The target is UPF0102 protein GX164_06105 from a Clostridiales bacterium.

Target sequence: MRKDRGGTRAAGKTGEDIASNFLKSHGYEIIERNYYAGHCELDIVAQEQDGAVVFVEVKMRSNFSAFSRFGRPAAAVGREKQRHLIAAAEQYIRTHPDICEGKPVRIDIIEVYAPDDSSSPRITHLRNAVIVKPGYNK

Starting minibinder sequence: QPVDLNITVTPAFLRDEAAFKAYLLDILADRIFPDAPEPAFSGPKAELKRREGNTLTYTLSLKYDGKWYRRKAQVEIIQ

Predicted starting complex, target first:
């Protein structure tokens, strides 16, 4: 068996659970998980206490050593993935005016690094990781 | 610049400050060069400017194609 994860993967259920719990403990309400829109998906849709609707992409990484010398996090998304996230967010906004109308929106990334020795997972939450233009976050 | 980086981290990310600074610079590079598979950049610097309780402010800079890019990163430590 030779098929291993490279440096990052789309989060499984465990990674999404960790990210969801992190968000709840920091004042976010989880509105929906695993939203699908065409060929794009949103891992978590959340709302901040100030009303912002936040679309969260969750990435699970195999180790922390990816930080050496500006190592790019594999969850740093290329333009194609950014377009897919933006398209999915826009679809959600169009179909959920009861949640989104009149609210600021943003796309965030949460990275979960698997512990290598049973220590607690290392988590980063990058706000506005994908810039939505125009009219959403200026 | 009107856009700053806003990051929330668990304390474990801060145990290795050099690695954390590299992580912040990597985020800056992604913000500036989202499409570039291997952008050539130089002069990277991440400098802790201020700490107010659990809020850290870093100044990040790097140079690409002869131009300097600078951003503030506000880092919130979640206990």
């Amino acid at each position: 068996m030779r098929k291993d994860r490279g440096g990052t993967r789309a989060a499984g259920k465990t990674g999404e659970d960790i990210a969801s719990n992190f968000l709840k403990s920091h004042g976010y309400e989880i509105i929906e998980r695993n939203y699908y829109a065409g060929h794009c998906e949103l891992d978590i849709v959340a709302q901040e206490q100030d009303g912002a609707v936040v679309f969260v992409e969750v990435k699970m990484r195999s180790n922390f050593s990816a930080f050496s010398r500006f190592g790019r996090p594999a969850a740093a998304v290329g333009r194609e993935k950014q377009r897919h996230l933006i398209a999915a967010a826009e679809q959600y906004i169009r179909t959920h005016p009861d949640i989104c109308e009149g609210k600021p929106v943003r796309i965030d990334i949460i990275e979960v690094y698997a512990p290598d020795d049973s220590s607690s997972p290392r988590i980063t939450h990058l706000r506005n990781a994908v810039i939505v233009k125009p009219g959403y976050n200026k | 610049q009107p856009v700053d980086l806003n990051i929330t981290v668990t304390p474990a990310f801060l145990r290795d400050e050099a690695a954390f600074k590299a992580y912040l610079l990597d985020i800056l590079a992604d913000r500036i060069f989202p499409d570039a598979p291997e952008p050539a950049f130089s002069g990277p610097k991440a400098e802790l400017k201020r700490r107010e309780g659990n809020t850290l402010t870093y100044t990040l800079s790097l140079k690409y194609d002869g131009k300097w890019y600078r951003r503030k990163a506000q880092v919130e430590i979640i206990q």

All structures here are predicted, and every statement about binding rests on calculations from them rather than on measurement.

## Variant 1: position 37

The replacement P37->E, in a binder loop, leaves computed binding essentially unchanged. Neither version can be placed reliably on the target, so there are no contacts to interpret. The starting design remains the parent, the best design so far and the basis of the next variant.

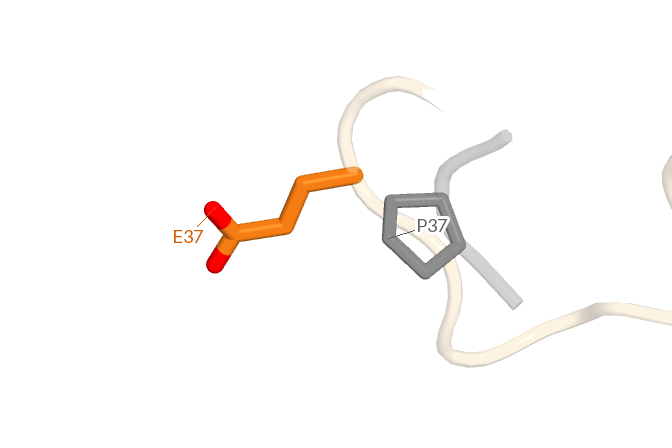
P37->E, with the old side chain gray and the new one orange; target residues, blue in these close-ups, are too distant to appear here. The close-ups each come from a single predicted structure, whose polar contacts are dashed; the description keeps to bonds found in a majority of the models.

## Variant 2: position 30

With D30->N in the binder's second helix, computed binding goes up. The parent has no dependable placement, whereas N30 rests against A76 in a target loop. An amide may suit this spot better than a carboxylate, which is costly to shield from water, though there are no earlier contacts to compare. This variant becomes the parent.

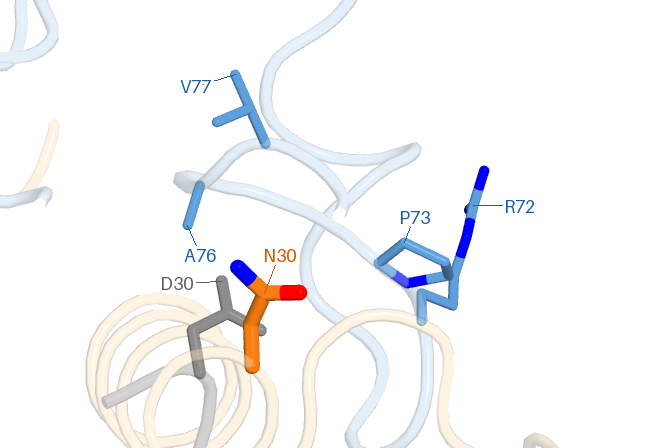
D30->N with target residues R72, P73, A76 and V77.

## Variant 3: positions 9, 19, 31 and 38

Together, V9->I, A19->D, R31->L and E38->R rank about level with the parent. Binder positions 9 and 19 still meet target T124 and F64, respectively. Position 31 trades a hydrogen bond to the backbone of target N128 for nonpolar contact with I131, and position 38, previously unengaged, reaches target P73. The effects may be small or may cancel, and none of the replacements is kept.

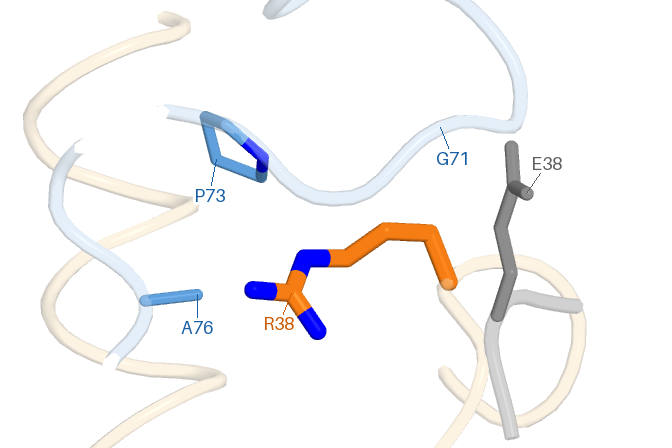
E38->R with target G71, P73 and A76, the old binder superimposed on the new pose.

## Variant 4: position 13

The calculation favors F13->M, in the binder's first helix. Methionine touches the same target residues as phenylalanine: F64, Y113, R122, I123 and T124. Its flexible, nonpolar chain may fit this patch more comfortably than a rigid ring. Elsewhere, binder N30 gains a hydrogen bond to the backbone of target V77. M13 is carried forward.

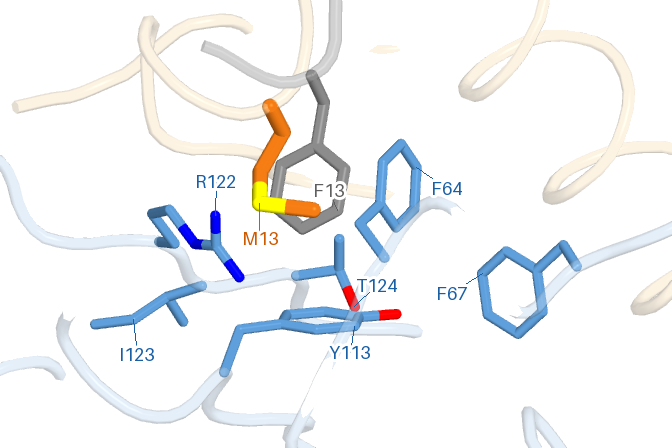
F13->M among target F64, Y113, R122, I123 and T124.

## Variant 5: position 23

Computed binding goes down with Y23->W, in the second helix. The parent's tyrosine lies against target F64, A75 and T124 and hydrogen-bonds to E111 and T124. Tryptophan retains all of this except the bond to T124, and binder I27 gains contact with A75. The tyrosine hydroxyl, able both to donate and to accept a hydrogen bond, probably suits the site better, and Y23 stays.

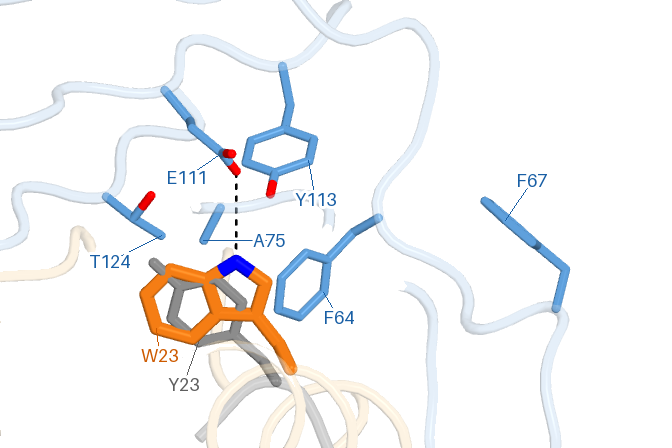
Y23->W near target F64, A75, E111 and T124.

## Variant 6: position 30

N30->Y makes no appreciable difference to the ranking. Tyrosine preserves the contact with target A76 and the bond to the V77 backbone, and both it and binder D26 now touch target P73. However, binder Y23 leaves target A75 and binder P34 leaves target R79. The site appears to accept uncharged polar residues of quite different sizes. The parent keeps N30.

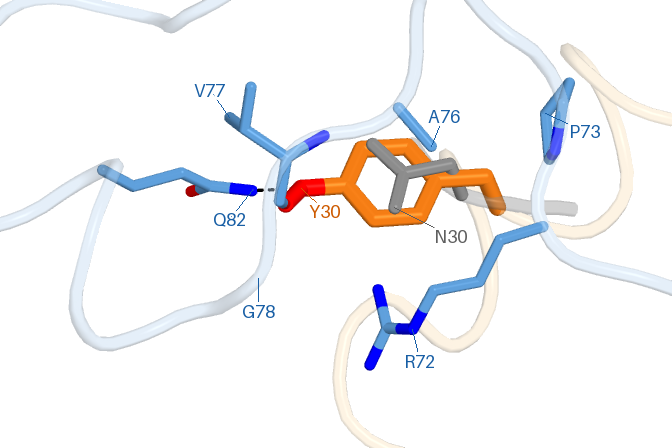
N30->Y beside target P73, A76 and V77.

## Variant 7: position 23

The variant carrying Y23->K ranks worse than the parent. Lysine forms a salt bridge with target E111 and still touches F64, but loses tyrosine's contacts with A75 and T124. Charge pairing seemingly cannot substitute for a ring that both covers the surface and bonds to T124, so the replacement is dropped.

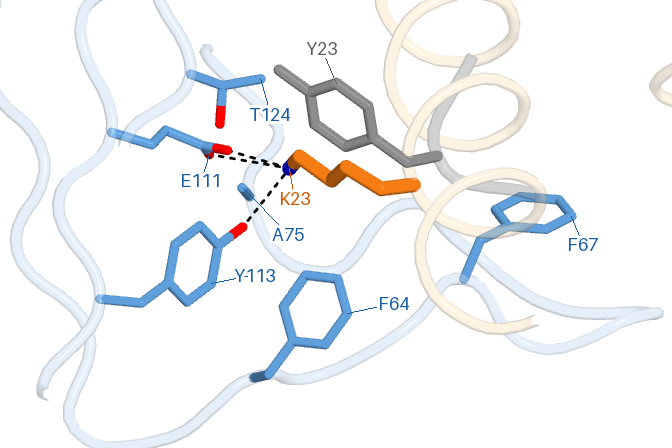
Y23->K with target F64, A75, E111 and T124.

## Variant 8: position 22

Computed binding holds steady after A22->E, in the binder's second helix. Alanine has no consistent partner, and glutamate only grazes target F67 and S68. Binder D26 and P34 gain contacts with target P73 and Q82, respectively, without evident benefit. Position 22 seems peripheral, and the parent is retained.

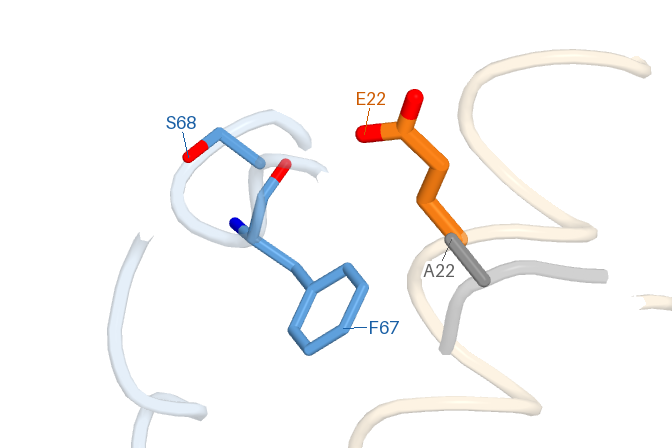
A22->E beside target F67 and S68.

## Variant 9: position 20

F20->P is strongly disfavored by the calculation. The parent's phenylalanine sits against target F64, while the proline meets F70 in a different binding pose. Proline removes the aromatic ring and also lacks the backbone NH that a helix relies on, so it may disturb the second helix itself. F20 is preserved.

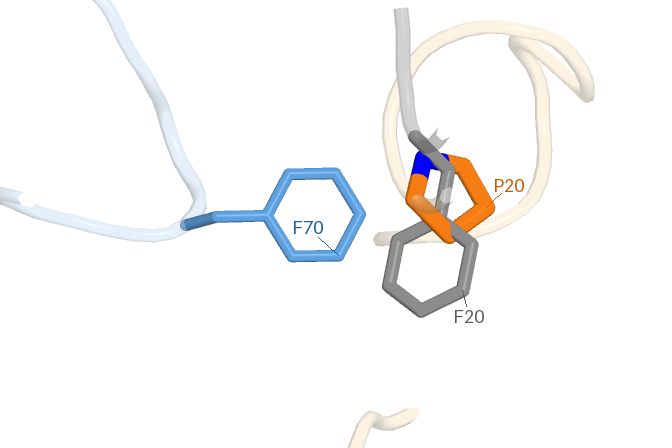
F20->P with target F70, the old binder superimposed on the new pose.

## Variant 10: position 31

With R31->K, in the second helix, computed binding goes down. Lysine keeps the positive charge and, like arginine, hydrogen-bonds to the backbone of target N128. Binder N30 loses its bond to the target V77 backbone, but the contacts at position 31 itself do not explain the decline. The parent is unchanged.

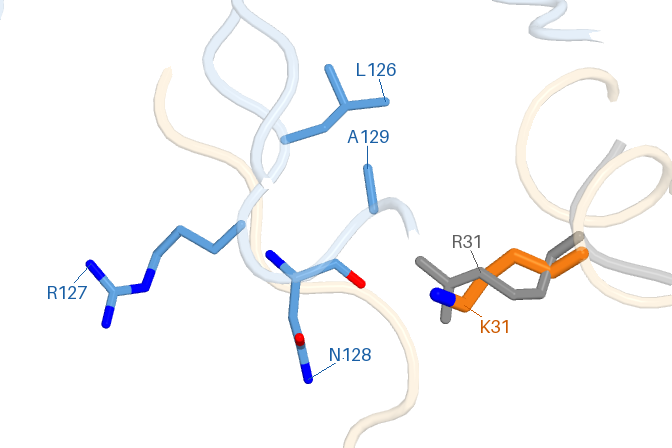
R31->K near target L126, R127, N128 and A129.

## Variant 11: positions 13, 26, 31 and 78

The combination of M13->Q, D26->A, R31->H and I78->V ranks worse, and the pose shifts. Binder Q13 hydrogen-bonds to target R122 in place of methionine's broad nonpolar contact. Position 26 exchanges a bond to the target A75 backbone for contact with F70, and position 31 moves from target N128 to L126 and A129. Position 78, in the fourth strand, separates from target F22 and H26.

The strand pairing also slips: binder D4 takes over from N6 opposite target R127, N6 moves to H125, and binder L5 displaces I7 at target L126. No single replacement can be blamed, and all are discarded.

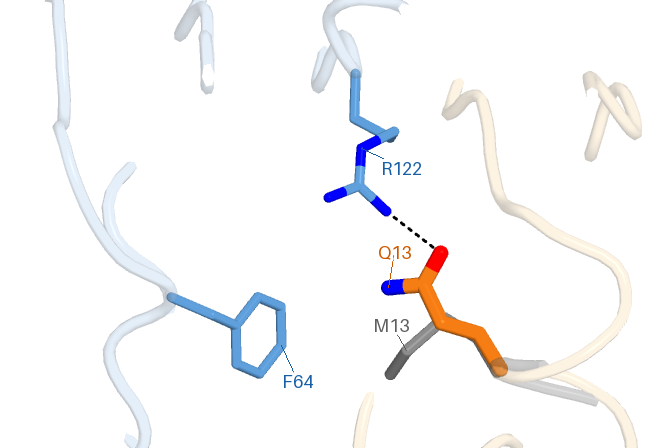
M13->Q with target F64 and R122, the old binder superimposed on the new pose.

## Variant 12: positions 10, 12, 23 and 27

Computed binding falls sharply when T10->D, A12->S, Y23->Q and I27->L are combined. In the binder loop, D10 keeps the main-chain pairing with target I123 but loses threonine's other hydrogen bonds, to the P121 and I123 backbones. Both D10 and binder S12 lie against target R122. Binder Q23 merely brushes target T124, and position 27 gives up target L126 for a faint contact with A75. Binder M13 also withdraws from target I123 and T124. Thinner coverage of this target strand is a plausible cause, although the replacements cannot be separated. The parent stands.

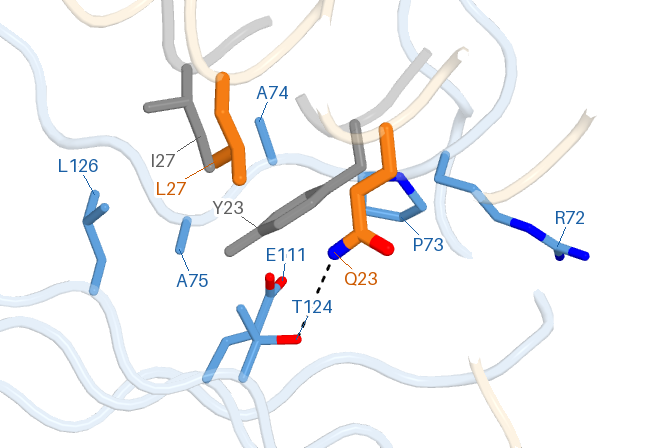
Y23->Q and I27->L near target A75, E111, T124 and L126.

## Variant 13: position 13

On its own, M13->Q ranks far worse than the parent. Glutamine still touches target Y113 and R122 and adds a hydrogen bond to T124, but abandons F64 and I123. Binder N30 also loses its bond to the target V77 backbone. Since glutamine and methionine are similar in length, the result suggests that this patch needs nonpolar character. M13 stays.

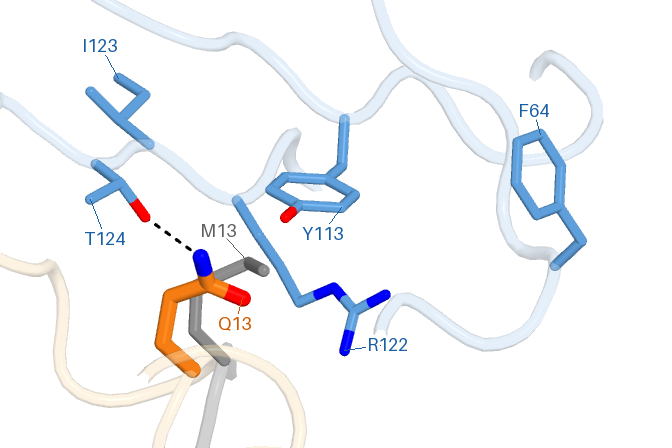
M13->Q among target F64, Y113, R122, I123 and T124.

## Variant 14: position 7

The calculation heavily disfavors I7->H, in the binder's first strand. Both side chains touch target L126, but binder Y23 loses its hydrogen bond to target E111. A polar imidazole is probably a poorer neighbor for leucine than isoleucine is, and it may unsettle the nearby tyrosine. The replacement is rejected.

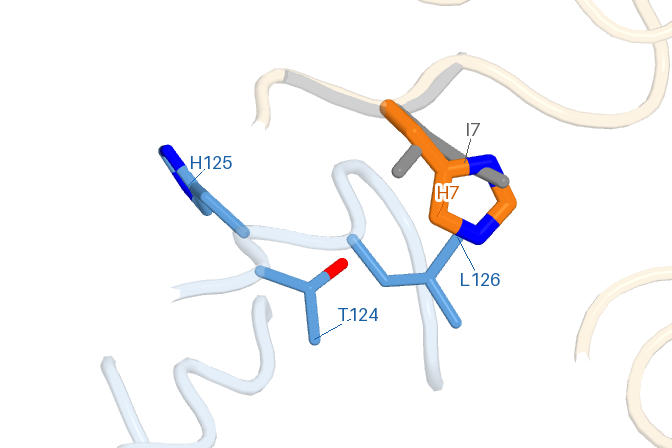
I7->H beside target T124, H125 and L126.

## Variant 15: positions 10, 12, 19 and 78

Computed binding goes up with T10->L, A12->N, A19->E and I78->V together. Binder L10 gives up threonine's hydrogen bonds to the target P121 and I123 backbones and instead nestles against F22 and I123. Binder N12, where alanine made only glancing contact, bonds to the target P121 backbone and rests on R122. Binder E19 stays against target F64 and adds a salt bridge with R122, while V78 preserves the contacts with target F22 and H26.

Binder M13 loses target Y113 and I123, and Y23 loses target A75. The new nonpolar and polar pairings presumably outweigh these losses, though no replacement can be credited alone. The whole set passes into the new parent.

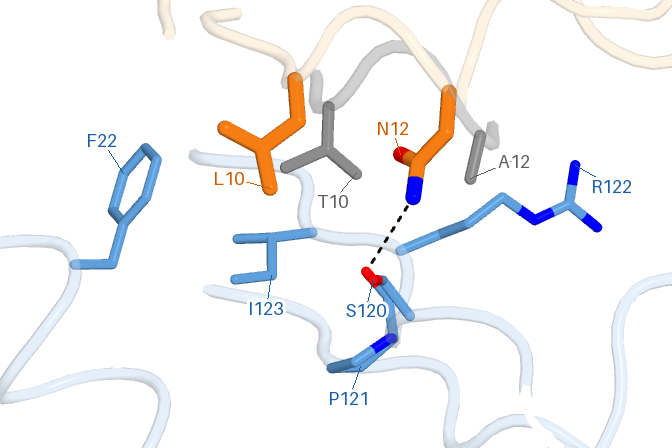
T10->L and A12->N with target F22, P121, R122 and I123.

## Variant 16: position 31

R31->H is neither favored nor disfavored. Histidine loses arginine's bond to the target N128 backbone and finds no lasting partner, and binder M13 loses contact with target T124. The N128 bond therefore seems dispensable in this parent, consistent with lysine having ranked worse earlier despite keeping it. R31 is retained.

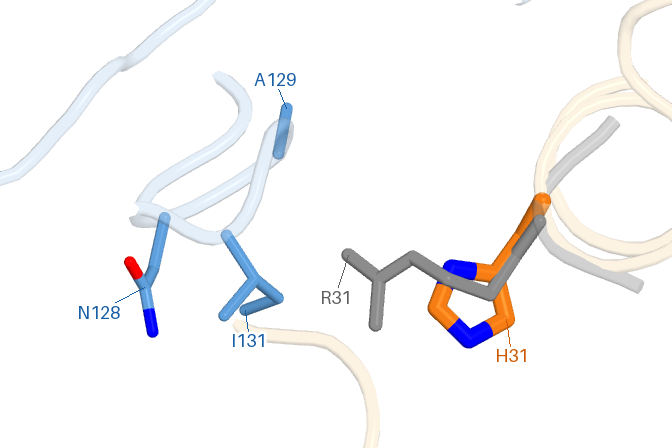
R31->H near target N128, A129 and I131.

## Variant 17: position 38

The ranking stays about the same with E38->T, in a binder loop. Glutamate only skims target R69, and threonine is just as lightly engaged with R69, F70 and R72. The negative charge appears to contribute little despite the nearby arginines, and the replacement is not adopted.

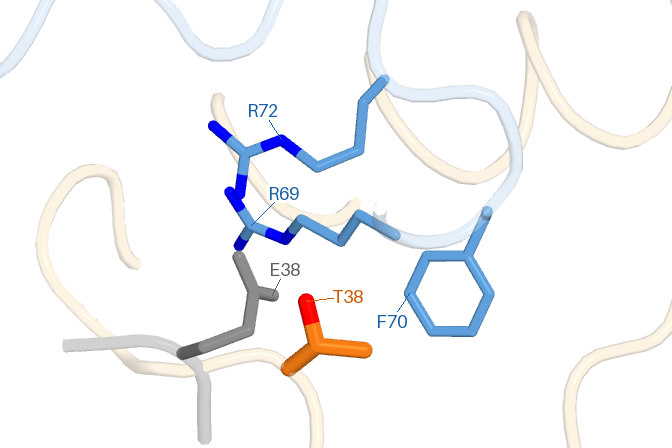
E38->T with target R69, F70 and R72, the old binder superimposed on the new pose.

## What the predictions favor

The best design overall is variant 15, which carries T10->L, A12->N, F13->M, A19->E, D30->N and I78->V. It ranks far better than the starting design, and its interface is predicted with confidence.

Final sequence: QPVDLNITVLPNMLRDEAEFKAYLLDILANRIFPDAPEPAFSGPKAELKRREGNTLTYTLSLKYDGKWYRRKAQVEIVQ

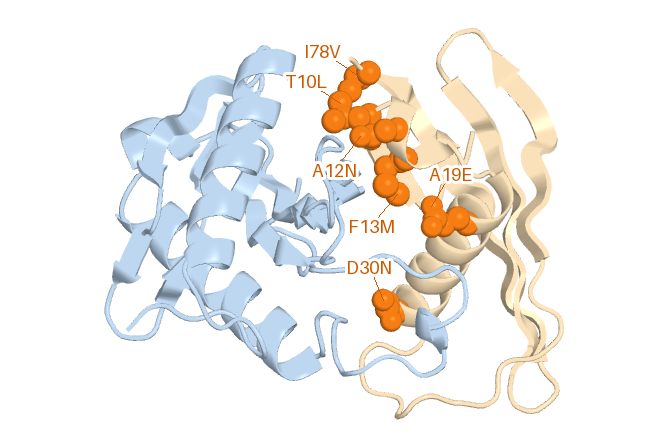
The final complex, with the target pale blue, the binder pale orange and the side chains that differ from the start shown as orange spheres.

The predictions favor a binder that pairs with the target strand running from R122 to R127 and covers the adjoining surface. Binder N6 and T8 make main-chain hydrogen bonds with target R127 and H125, while V9 and I27 cover target T124 and L126. The clearest side-chain preferences are isoleucine over histidine at binder position 7, a flexible nonpolar methionine at 13 against target F64, and tyrosine at 23, bonded to target E111 and T124. An uncharged residue is favored over aspartate at binder position 30, beside target A76.

With support only as a group, the calculation also favors nonpolar L10 and V78 against target F22, and polar N12 and acidic E19 around target R122. Further out, binder L25, F41 and L62 meet target F70, and binder D35 forms a salt bridge with target R79, although these positions remain untested.

The replacements to avoid, by these predictions, are polar residues at binder positions 7 and 13, proline at 20, tryptophan or lysine at 23, and lysine at 31. Those tried at 22 and 38, on the edge of the interface, bring no computed gain.